# Nanobody substitutions against a cupin type-2 domain-containing protein

The target is a cupin type-2 domain-containing protein.

Target sequence: MNIGEYKQLASLIRDTDVYKVYDLTQLNQLNVSLTELHIHKSTSGHAHDAADEVYFFIDGVGTIEIDGEKFKVKPGDMITVPGGKFHKVYNEGDKDLNFWTVFEKYEGRGK

Starting nanobody, numbered sequentially along the chain: DVQLQASGGGSVQAGGSLRLSCVASQNLNIFYILGWYRQVPGSQRERVALILDTLTNYAGSVEGRFTISRDNAKNSIYLQMNNLKPEDSAVYYCRAEGDRKYWGQGTQVTVSS

Predicted structure:
């Protein structure tokens, strides 16, 4: 399944001046999300209870912050984030920062 | 429980090199962040270098001179310190973050001018 096919199957759960977020929720234990983070924007940042998350960066460059520590990210990078850790993604580049996430289902997703 | 054992400190002349080692009592794959901090008397511990998976982060004062690395087969992380300066003199601590934060015992680095 390519990104275009994914967007046809997934639900567009957020479409704001910050980002577009497409969720695929057909699995029992995991969510898959595609995020297109707009230029000079950042995610809101949270620590979710016990939800492990893996990031796969596709296109663009930026920074991921995990518990106050910042790491530059580029296409092809994979980052693990244990449940309960604060994390925030910043697009500091000159185009959308695109990334997949796979994460455990948790209460309150999509609010 | 987790224990971290740091070693490799010592005295060197300015411009010299040292390699610090830190051995964990557990497989490194249980930690999401590994790193080195340093402290001079009367100051807070300051970040020197971190590893998150394969990504690295360095304090600006050491970038280009220090290299952090890991060897999962030996449950070890390393800090290669090149072109050492007197201001690098400190007690160096390894750190691992997993279920909680773990610190090694310090190892003294002394750089003479």
């Amino acid at each position: 399944m390519n990104i275009g096919e994914y967007k046809q199957l997934a639900s567009l759960i957020r479409d704001t001046d910050v980002y577009k977020v497409y969720d695929l929720t057909q699995l029992n234990q995991l969510n898959v999300s595609l995020t297109e983070l707009h230029i000079h924007k950042s995610t809101s940042g949270h620590a979710h209870d016990a939800a492990d998350e893996v990031y796969f960066f596709i296109d663009g460059v930026g920074t991921i912050e995990i518990d106050g520590e910042k790491f530059k990210v580029k296409p092809g990078d994979m980052i693990t984030v244990p449940g309960g850790k604060f994390h925030k993604v910043y697009n500091e580049g000159d185009k959308d920062l695109n990334f997949w996430t796979v994460f455990e289902k948790y209460e309150g997703r999509g609010k | 429980d987790v224990q971290l054992q740091a070693s490799g400190g010592g005295s060197v002349q300015a411009g010299g090199s040292l390699r610090l080692s830190c051995v964990a009592s557990q497989n490194l794959n249980i930690f999401y962040i590994l790193g080195w901090y340093r402290q001079v008397p009367g100051s807070q511990r300051e970040r020197v270098a971190l590893i998150l998976d394969t990504l690295t982060n360095y304090a600006g004062s050491v970038e280009g001179r220090f290299t952090i690395s890991r060897d999962n087969a030996k449950n070890s992380i390393y800090l290669q310190m090149n072109n050492l300066k007197p201001e690098d003199s400190a007690v160096y601590y390894c750190r691992a973050e997993g279920d909680r934060k773990y610190w090694g015992q310090g190892t003294q680095v002394t750089v003479s001018s």

All structures and effects on binding described here are computed predictions, not laboratory measurements.

## Leu52Ile + Asp53Phe + Leu55Ser

With Leu52Ile + Asp53Phe + Leu55Ser in CDR2, the binder's predicted association with the target deteriorates. Neither this candidate nor the starting design can be placed reliably on the target, so contacts cannot explain the decline. The starting design remains the incumbent, the best design so far.

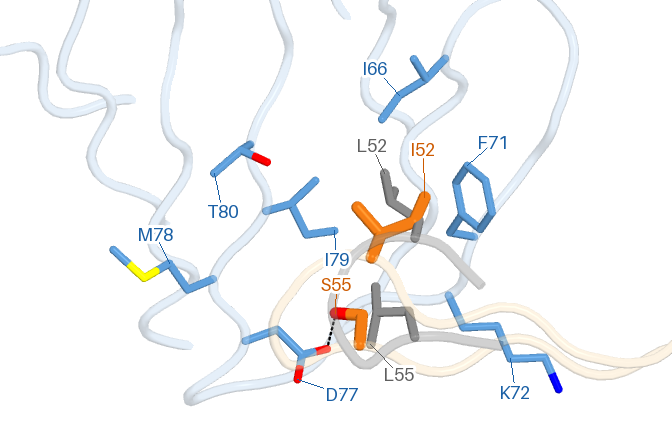
Binder substitutions Leu52Ile and Leu55Ser with target Ile66, Phe71 and Ile79; in the close-ups, old side chains are gray, new ones orange and target residues blue. These views use one predicted model apiece and draw its polar contacts as dashes; a bond that most other predictions lack is treated as absent in the text.

## Leu50Phe + Leu52His + Gly98Met

When Leu50Phe + Leu52His + Gly98Met is modeled, the complex is destabilized. The candidate puts rings in place of two CDR2 leucines and a long side chain in place of a CDR3 glycine. Its position on the target is again uncertain, leaving no contacts to interpret, and it is discarded.

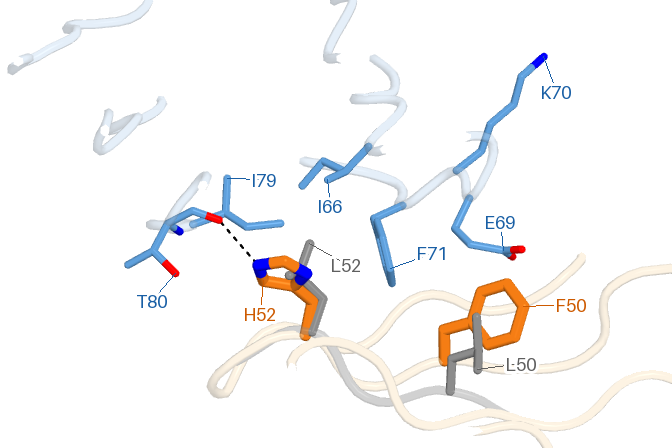
Binder substitutions Leu50Phe and Leu52His with target Ile66, Glu69, Phe71 and Ile79.

## Ile33Met

The sequence containing Ile33Met is predicted to bind the target more tightly. A well-defined binding mode now emerges, with Met33 of CDR1 resting against target Phe71. Methionine is longer and more flexible than isoleucine, which may help it reach and fit the aromatic ring. This candidate becomes the incumbent.

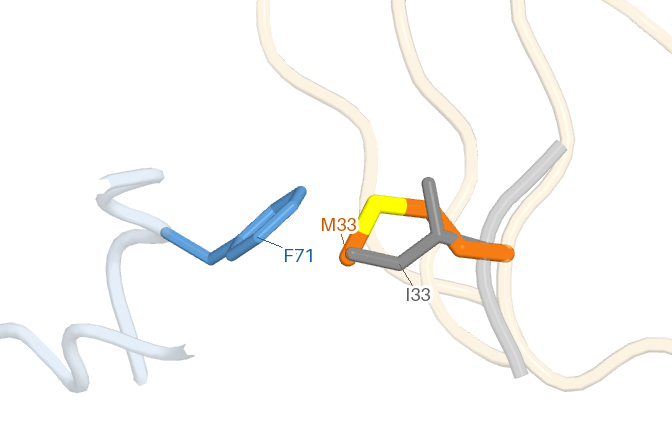
Binder substitution Ile33Met with target Phe71.

## Leu50Met + Asp53His + Asn57His

If Leu50Met + Asp53His + Asn57His is introduced into CDR2, binding is expected to weaken sharply. In the incumbent, Leu50 lies against target Glu69 and Phe71, and Asp53 hydrogen-bonds to target Thr80, including its backbone. Binder Asn57 touches target Phe71 and hydrogen-bonds to the backbone of Lys70.

The candidate has no dependable placement and is rejected. Bulkier histidines may fit poorly so near the target's strands, but the three substitutions cannot be judged separately.

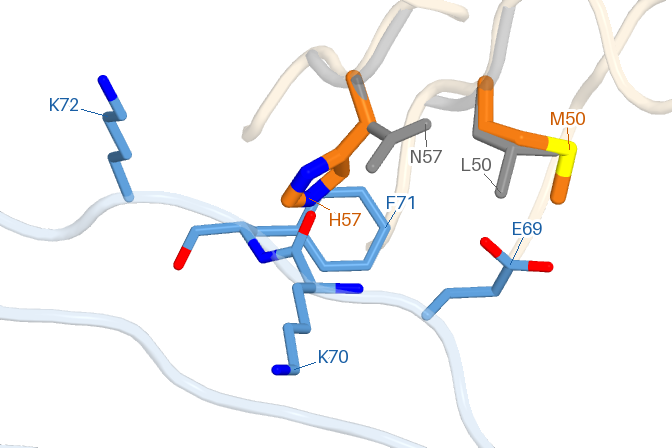
Binder substitutions Leu50Met and Asn57His, laid onto the earlier design's pose, with target Glu69, Lys70 and Phe71.

## Thr54His

With Thr54His, the predicted association holds at about the same level. Thr54 of CDR2 has no consistent partner, whereas histidine reaches target Asp77 and hydrogen-bonds to it. Imidazole suits a carboxylate, but the bond may do little more than replace bonds to water. The incumbent keeps Thr54.

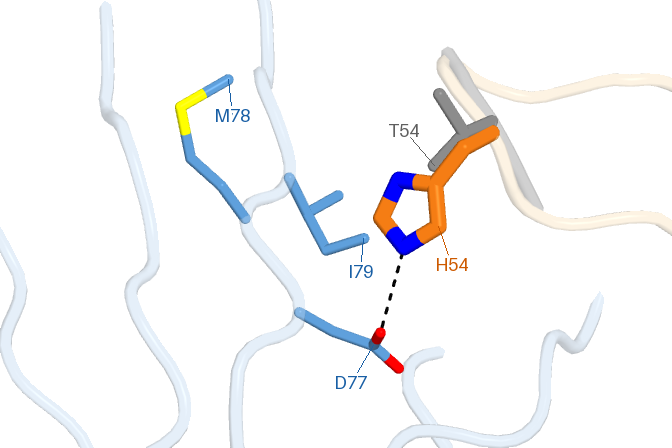
Binder substitution Thr54His with target Asp77, Met78 and Ile79.

## Glu97Thr

When Glu97Thr is modeled, the complex is essentially unaffected. Glu97 of CDR3 forms a salt bridge with target Lys85 but also sits near the like charge of target Asp67. Neutral threonine gives up both interactions, while binder Met33 gains contact with target Glu69. The lost attraction and relieved repulsion may roughly cancel. The incumbent stands.

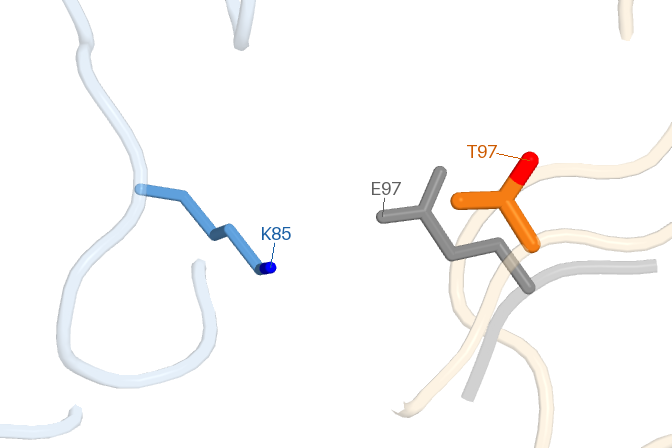
Binder substitution Glu97Thr with target Lys85.

## Leu52Phe + Asp53Asn

The sequence containing Leu52Phe + Asp53Asn binds more tightly in the prediction. In CDR2, Phe52 meets the same target residues as leucine did, Ile66, Phe71 and Ile79, and its larger ring may cover this hydrophobic patch more fully. Asn53 keeps the hydrogen bonds to target Thr80 and adds contact with Ile79, plausibly because a neutral amide is easier to bury than a carboxylate. Either or both may be responsible, and both enter the incumbent.

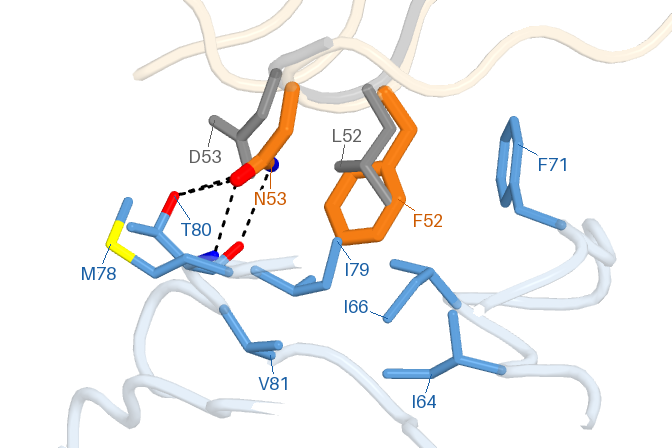
Binder substitutions Leu52Phe and Asp53Asn with target Ile66, Phe71, Ile79 and Thr80.

## Leu50Phe + Thr56Ala + Glu97Ala

If Leu50Phe + Thr56Ala + Glu97Ala is introduced, predicted binding becomes much weaker. The binding mode is no longer defined, and the candidate is dropped. Binder Thr56 only grazes target Phe71, and Glu97 was replaceable by threonine in the previous incumbent. Suspicion therefore falls on Phe50, which may not fit against target Glu69 and Phe71 as leucine does, although this substitution is not isolated.

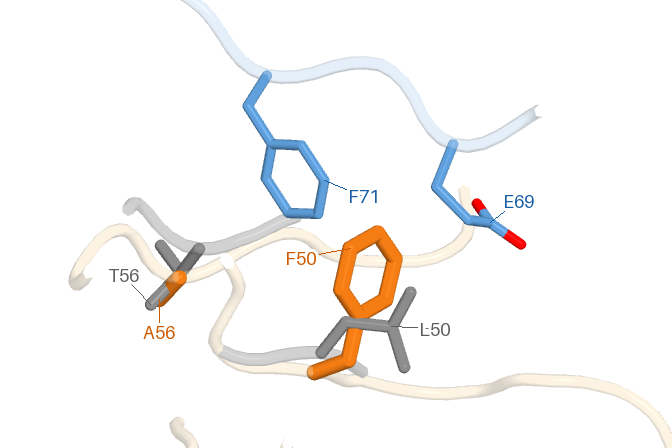
Binder substitutions Leu50Phe and Thr56Ala, laid onto the earlier design's pose, with target Glu69 and Phe71.

## Asn53Ile + Leu55Gly + Thr56Asn

With Asn53Ile + Leu55Gly + Thr56Asn in CDR2, the computed association deteriorates greatly. Isoleucine cannot offer side-chain hydrogen bonds to target Thr80, and glycine removes the leucine that spans target Phe71 and Ile79. Either loss, or an altered loop shape, could explain why the candidate lacks a settled position. None of these substitutions is kept.

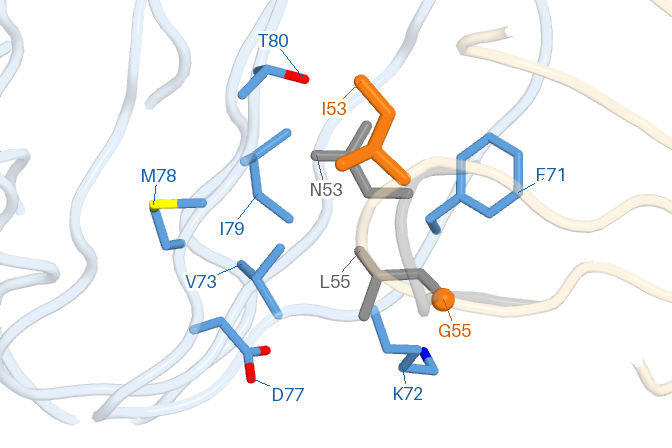
Binder substitutions Asn53Ile and Leu55Gly, laid onto the earlier design's pose, with target Phe71, Ile79 and Thr80.

## Leu28Ile

When Leu28Ile is modeled, the complex is destabilized. Neither side chain at this CDR1 position touches the target consistently, yet other contacts shift. Binder Tyr32 leaves target Pro82 and Lys85, and binder Glu97 loses its salt bridge. Binder Phe31, Met33 and Phe52 gain contacts with target Pro82, Glu69 and Lys85, respectively, evidently without compensating. Leu28 may support the shape of CDR1, and it stays.

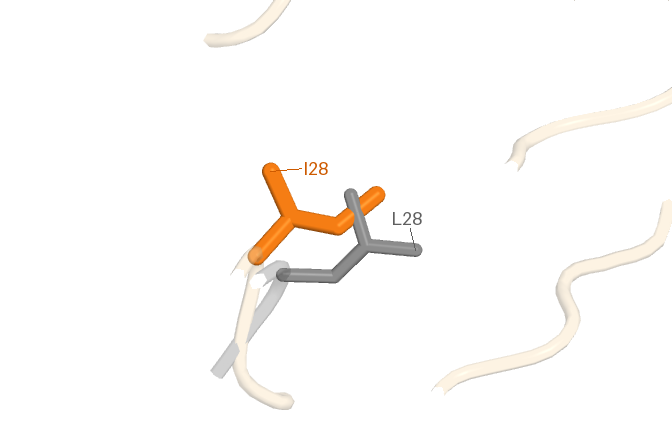
Binder substitution Leu28Ile, with the old binder laid onto the new pose and no target residue close enough to draw.

## Thr54His + Glu97Thr + Gly98Arg

The sequence containing Thr54His + Glu97Thr + Gly98Arg is predicted to bind far more tightly. His54 again hydrogen-bonds to target Asp77, and Thr97 again gives up both the salt bridge and the repulsion. In CDR3, Arg98 hydrogen-bonds through its backbone to target Lys85, where glycine had no lasting contact. Binder Tyr32 also gains contact with target Ile66 and a hydrogen bond to Asp67.

The less negative CDR3 may let the binder settle closer to target Asp67. Thr54His and Glu97Thr were each neutral in an earlier incumbent, but Gly98Arg is not tested alone, so the gain belongs to the combination. All three are carried forward.

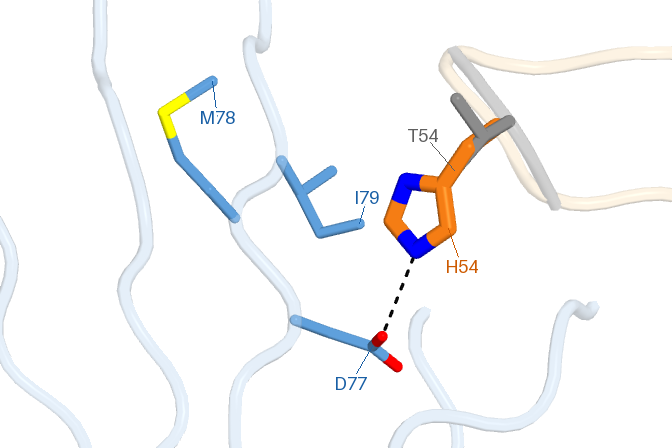
Binder substitution Thr54His with target Asp77, Met78 and Ile79.

## Leu50Ile

If Leu50Ile is introduced, binding is expected to weaken greatly. Isoleucine still touches target Glu69 and Phe71, so the contacts do not account for the decline. Branching next to the backbone may spoil the fit at this CDR2 position despite similar size and hydrophobicity. The incumbent retains leucine.

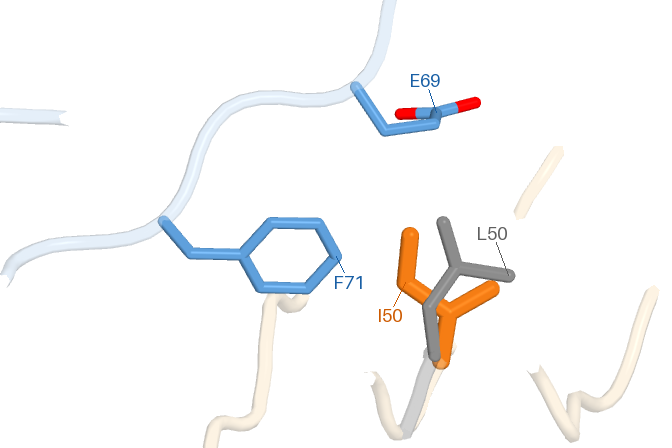
Binder substitution Leu50Ile with target Glu69 and Phe71.

## Thr56Ser

With Thr56Ser, the modeled association stays about the same. Both side chains make only glancing contact with target Phe71, suggesting that the threonine methyl group contributes little at this edge of CDR2. The incumbent is unchanged.

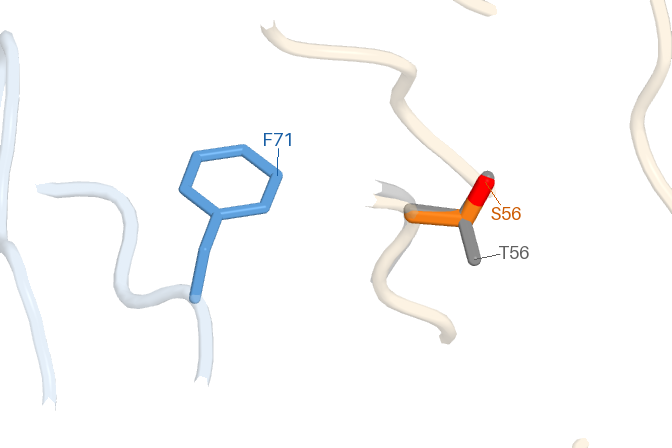
Binder substitution Thr56Ser with target Phe71.

## Asn57Ser

When Asn57Ser is modeled, the complex becomes less stable. Serine preserves this CDR2 position's contact with target Phe71 and its hydrogen bond to the backbone of Lys70, so no lost partner explains the result. The shorter side chain may make those interactions with poorer geometry. Asn57 is retained.

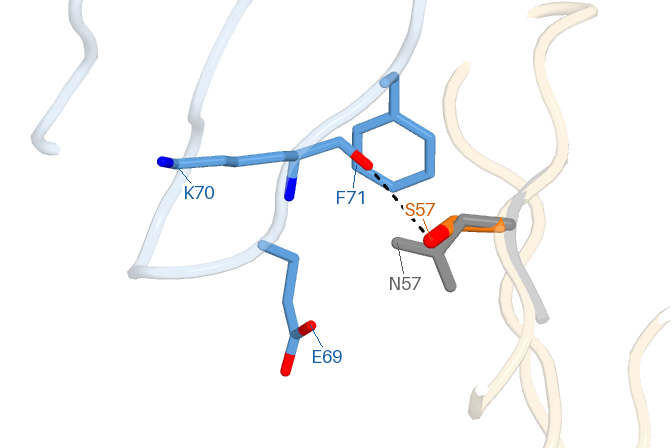
Binder substitution Asn57Ser with target Glu69, Lys70 and Phe71.

## Tyr32Arg + Leu55Val

The sequence containing Tyr32Arg + Leu55Val is predicted to bind much more loosely. In the incumbent, Tyr32 of CDR1 lies against target Ile66, Asp67, Pro82 and Lys85 and hydrogen-bonds to Asp67, while Leu55 of CDR2 covers target Phe71 and Ile79.

Arginine lacks the aromatic ring and could repel target Lys85, and valine has less reach than leucine. Either might explain why the candidate cannot be positioned with confidence. It is rejected.

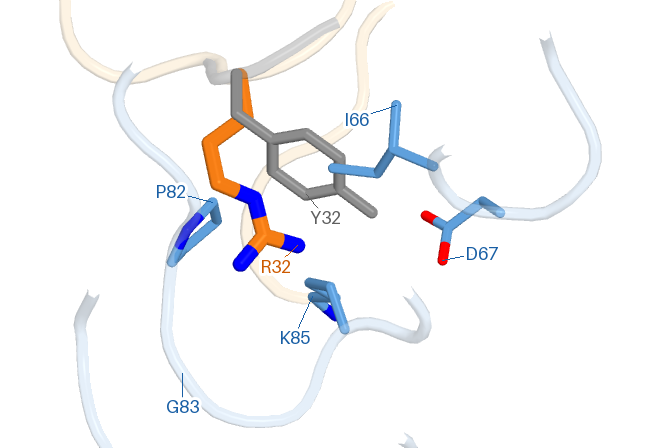
Binder substitution Tyr32Arg, laid onto the earlier design's pose, with target Ile66, Asp67, Pro82 and Lys85.

## Phe52Asn + Asp99Tyr

If Phe52Asn + Asp99Tyr is introduced, computed binding falls steeply. Asn52 still touches target Phe71 and Ile79 and hydrogen-bonds to the Thr80 backbone, but it loses Ile66. Binder Asn53 loses its contact with target Ile79 and its bonds to Thr80, while binder Leu55 gains contact with target Asp77.

Position 99 in CDR3 has no consistent partner in either form. A small polar residue on the hydrophobic patch is thus the likelier cause, though it is not isolated. The incumbent stands.

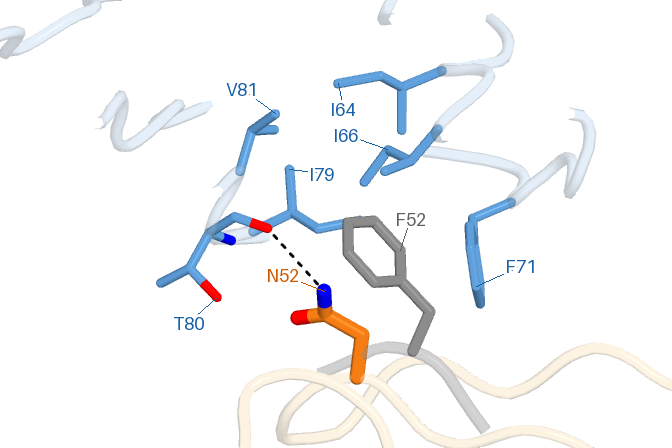
Binder substitution Phe52Asn with target Ile66, Phe71, Ile79 and Thr80.

## What the predictions favor for this target

The best design carries Ile33Met + Leu52Phe + Asp53Asn + Thr54His + Glu97Thr + Gly98Arg. It is predicted to bind far better than the starting nanobody, with a confidently modeled interface.

Final sequence: DVQLQASGGGSVQAGGSLRLSCVASQNLNIFYMLGWYRQVPGSQRERVALIFNHLTNYAGSVEGRFTISRDNAKNSIYLQMNNLKPEDSAVYYCRATRDRKYWGQGTQVTVSS

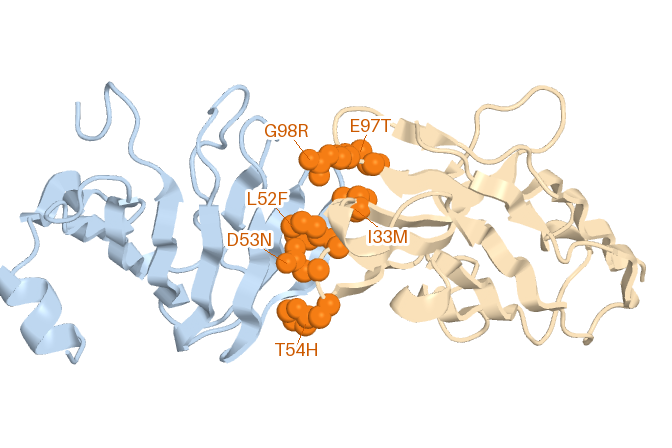
The final complex, with the target pale blue, the binder pale orange and side chains that differ from the start shown as orange spheres.

The predictions favor close hydrophobic coverage of the target's strand residues Ile66, Phe71 and Ile79. The binder supplies this with flexible methionine at 33, aromatic phenylalanine at 52 and leucines at 50 and 55. At position 50, even isoleucine is strongly disfavored.

Around this patch, the favored binder residues are hydrogen-bonding ones: Asn53 for target Thr80, and Asn57, in preference to serine, for the target's Lys70 backbone. Binder His54 pairs with target Asp77, though it brings no predicted gain alone, and framework Arg47 forms a salt bridge with target Glu69. At the target's loops, binder Tyr32 offers a ring to Pro82 and Lys85 and a hydrogen bond to Asp67. Neutral Thr97 and basic Arg98 are favored in combination with His54, and position 56 tolerates serine.

The predictions argue against isoleucine at binder positions 28 and 50 and, less certainly because the substitutions came in groups, against shrinking Phe52 or Leu55, placing a bulky or nonpolar residue at 53, or exchanging Tyr32 for arginine.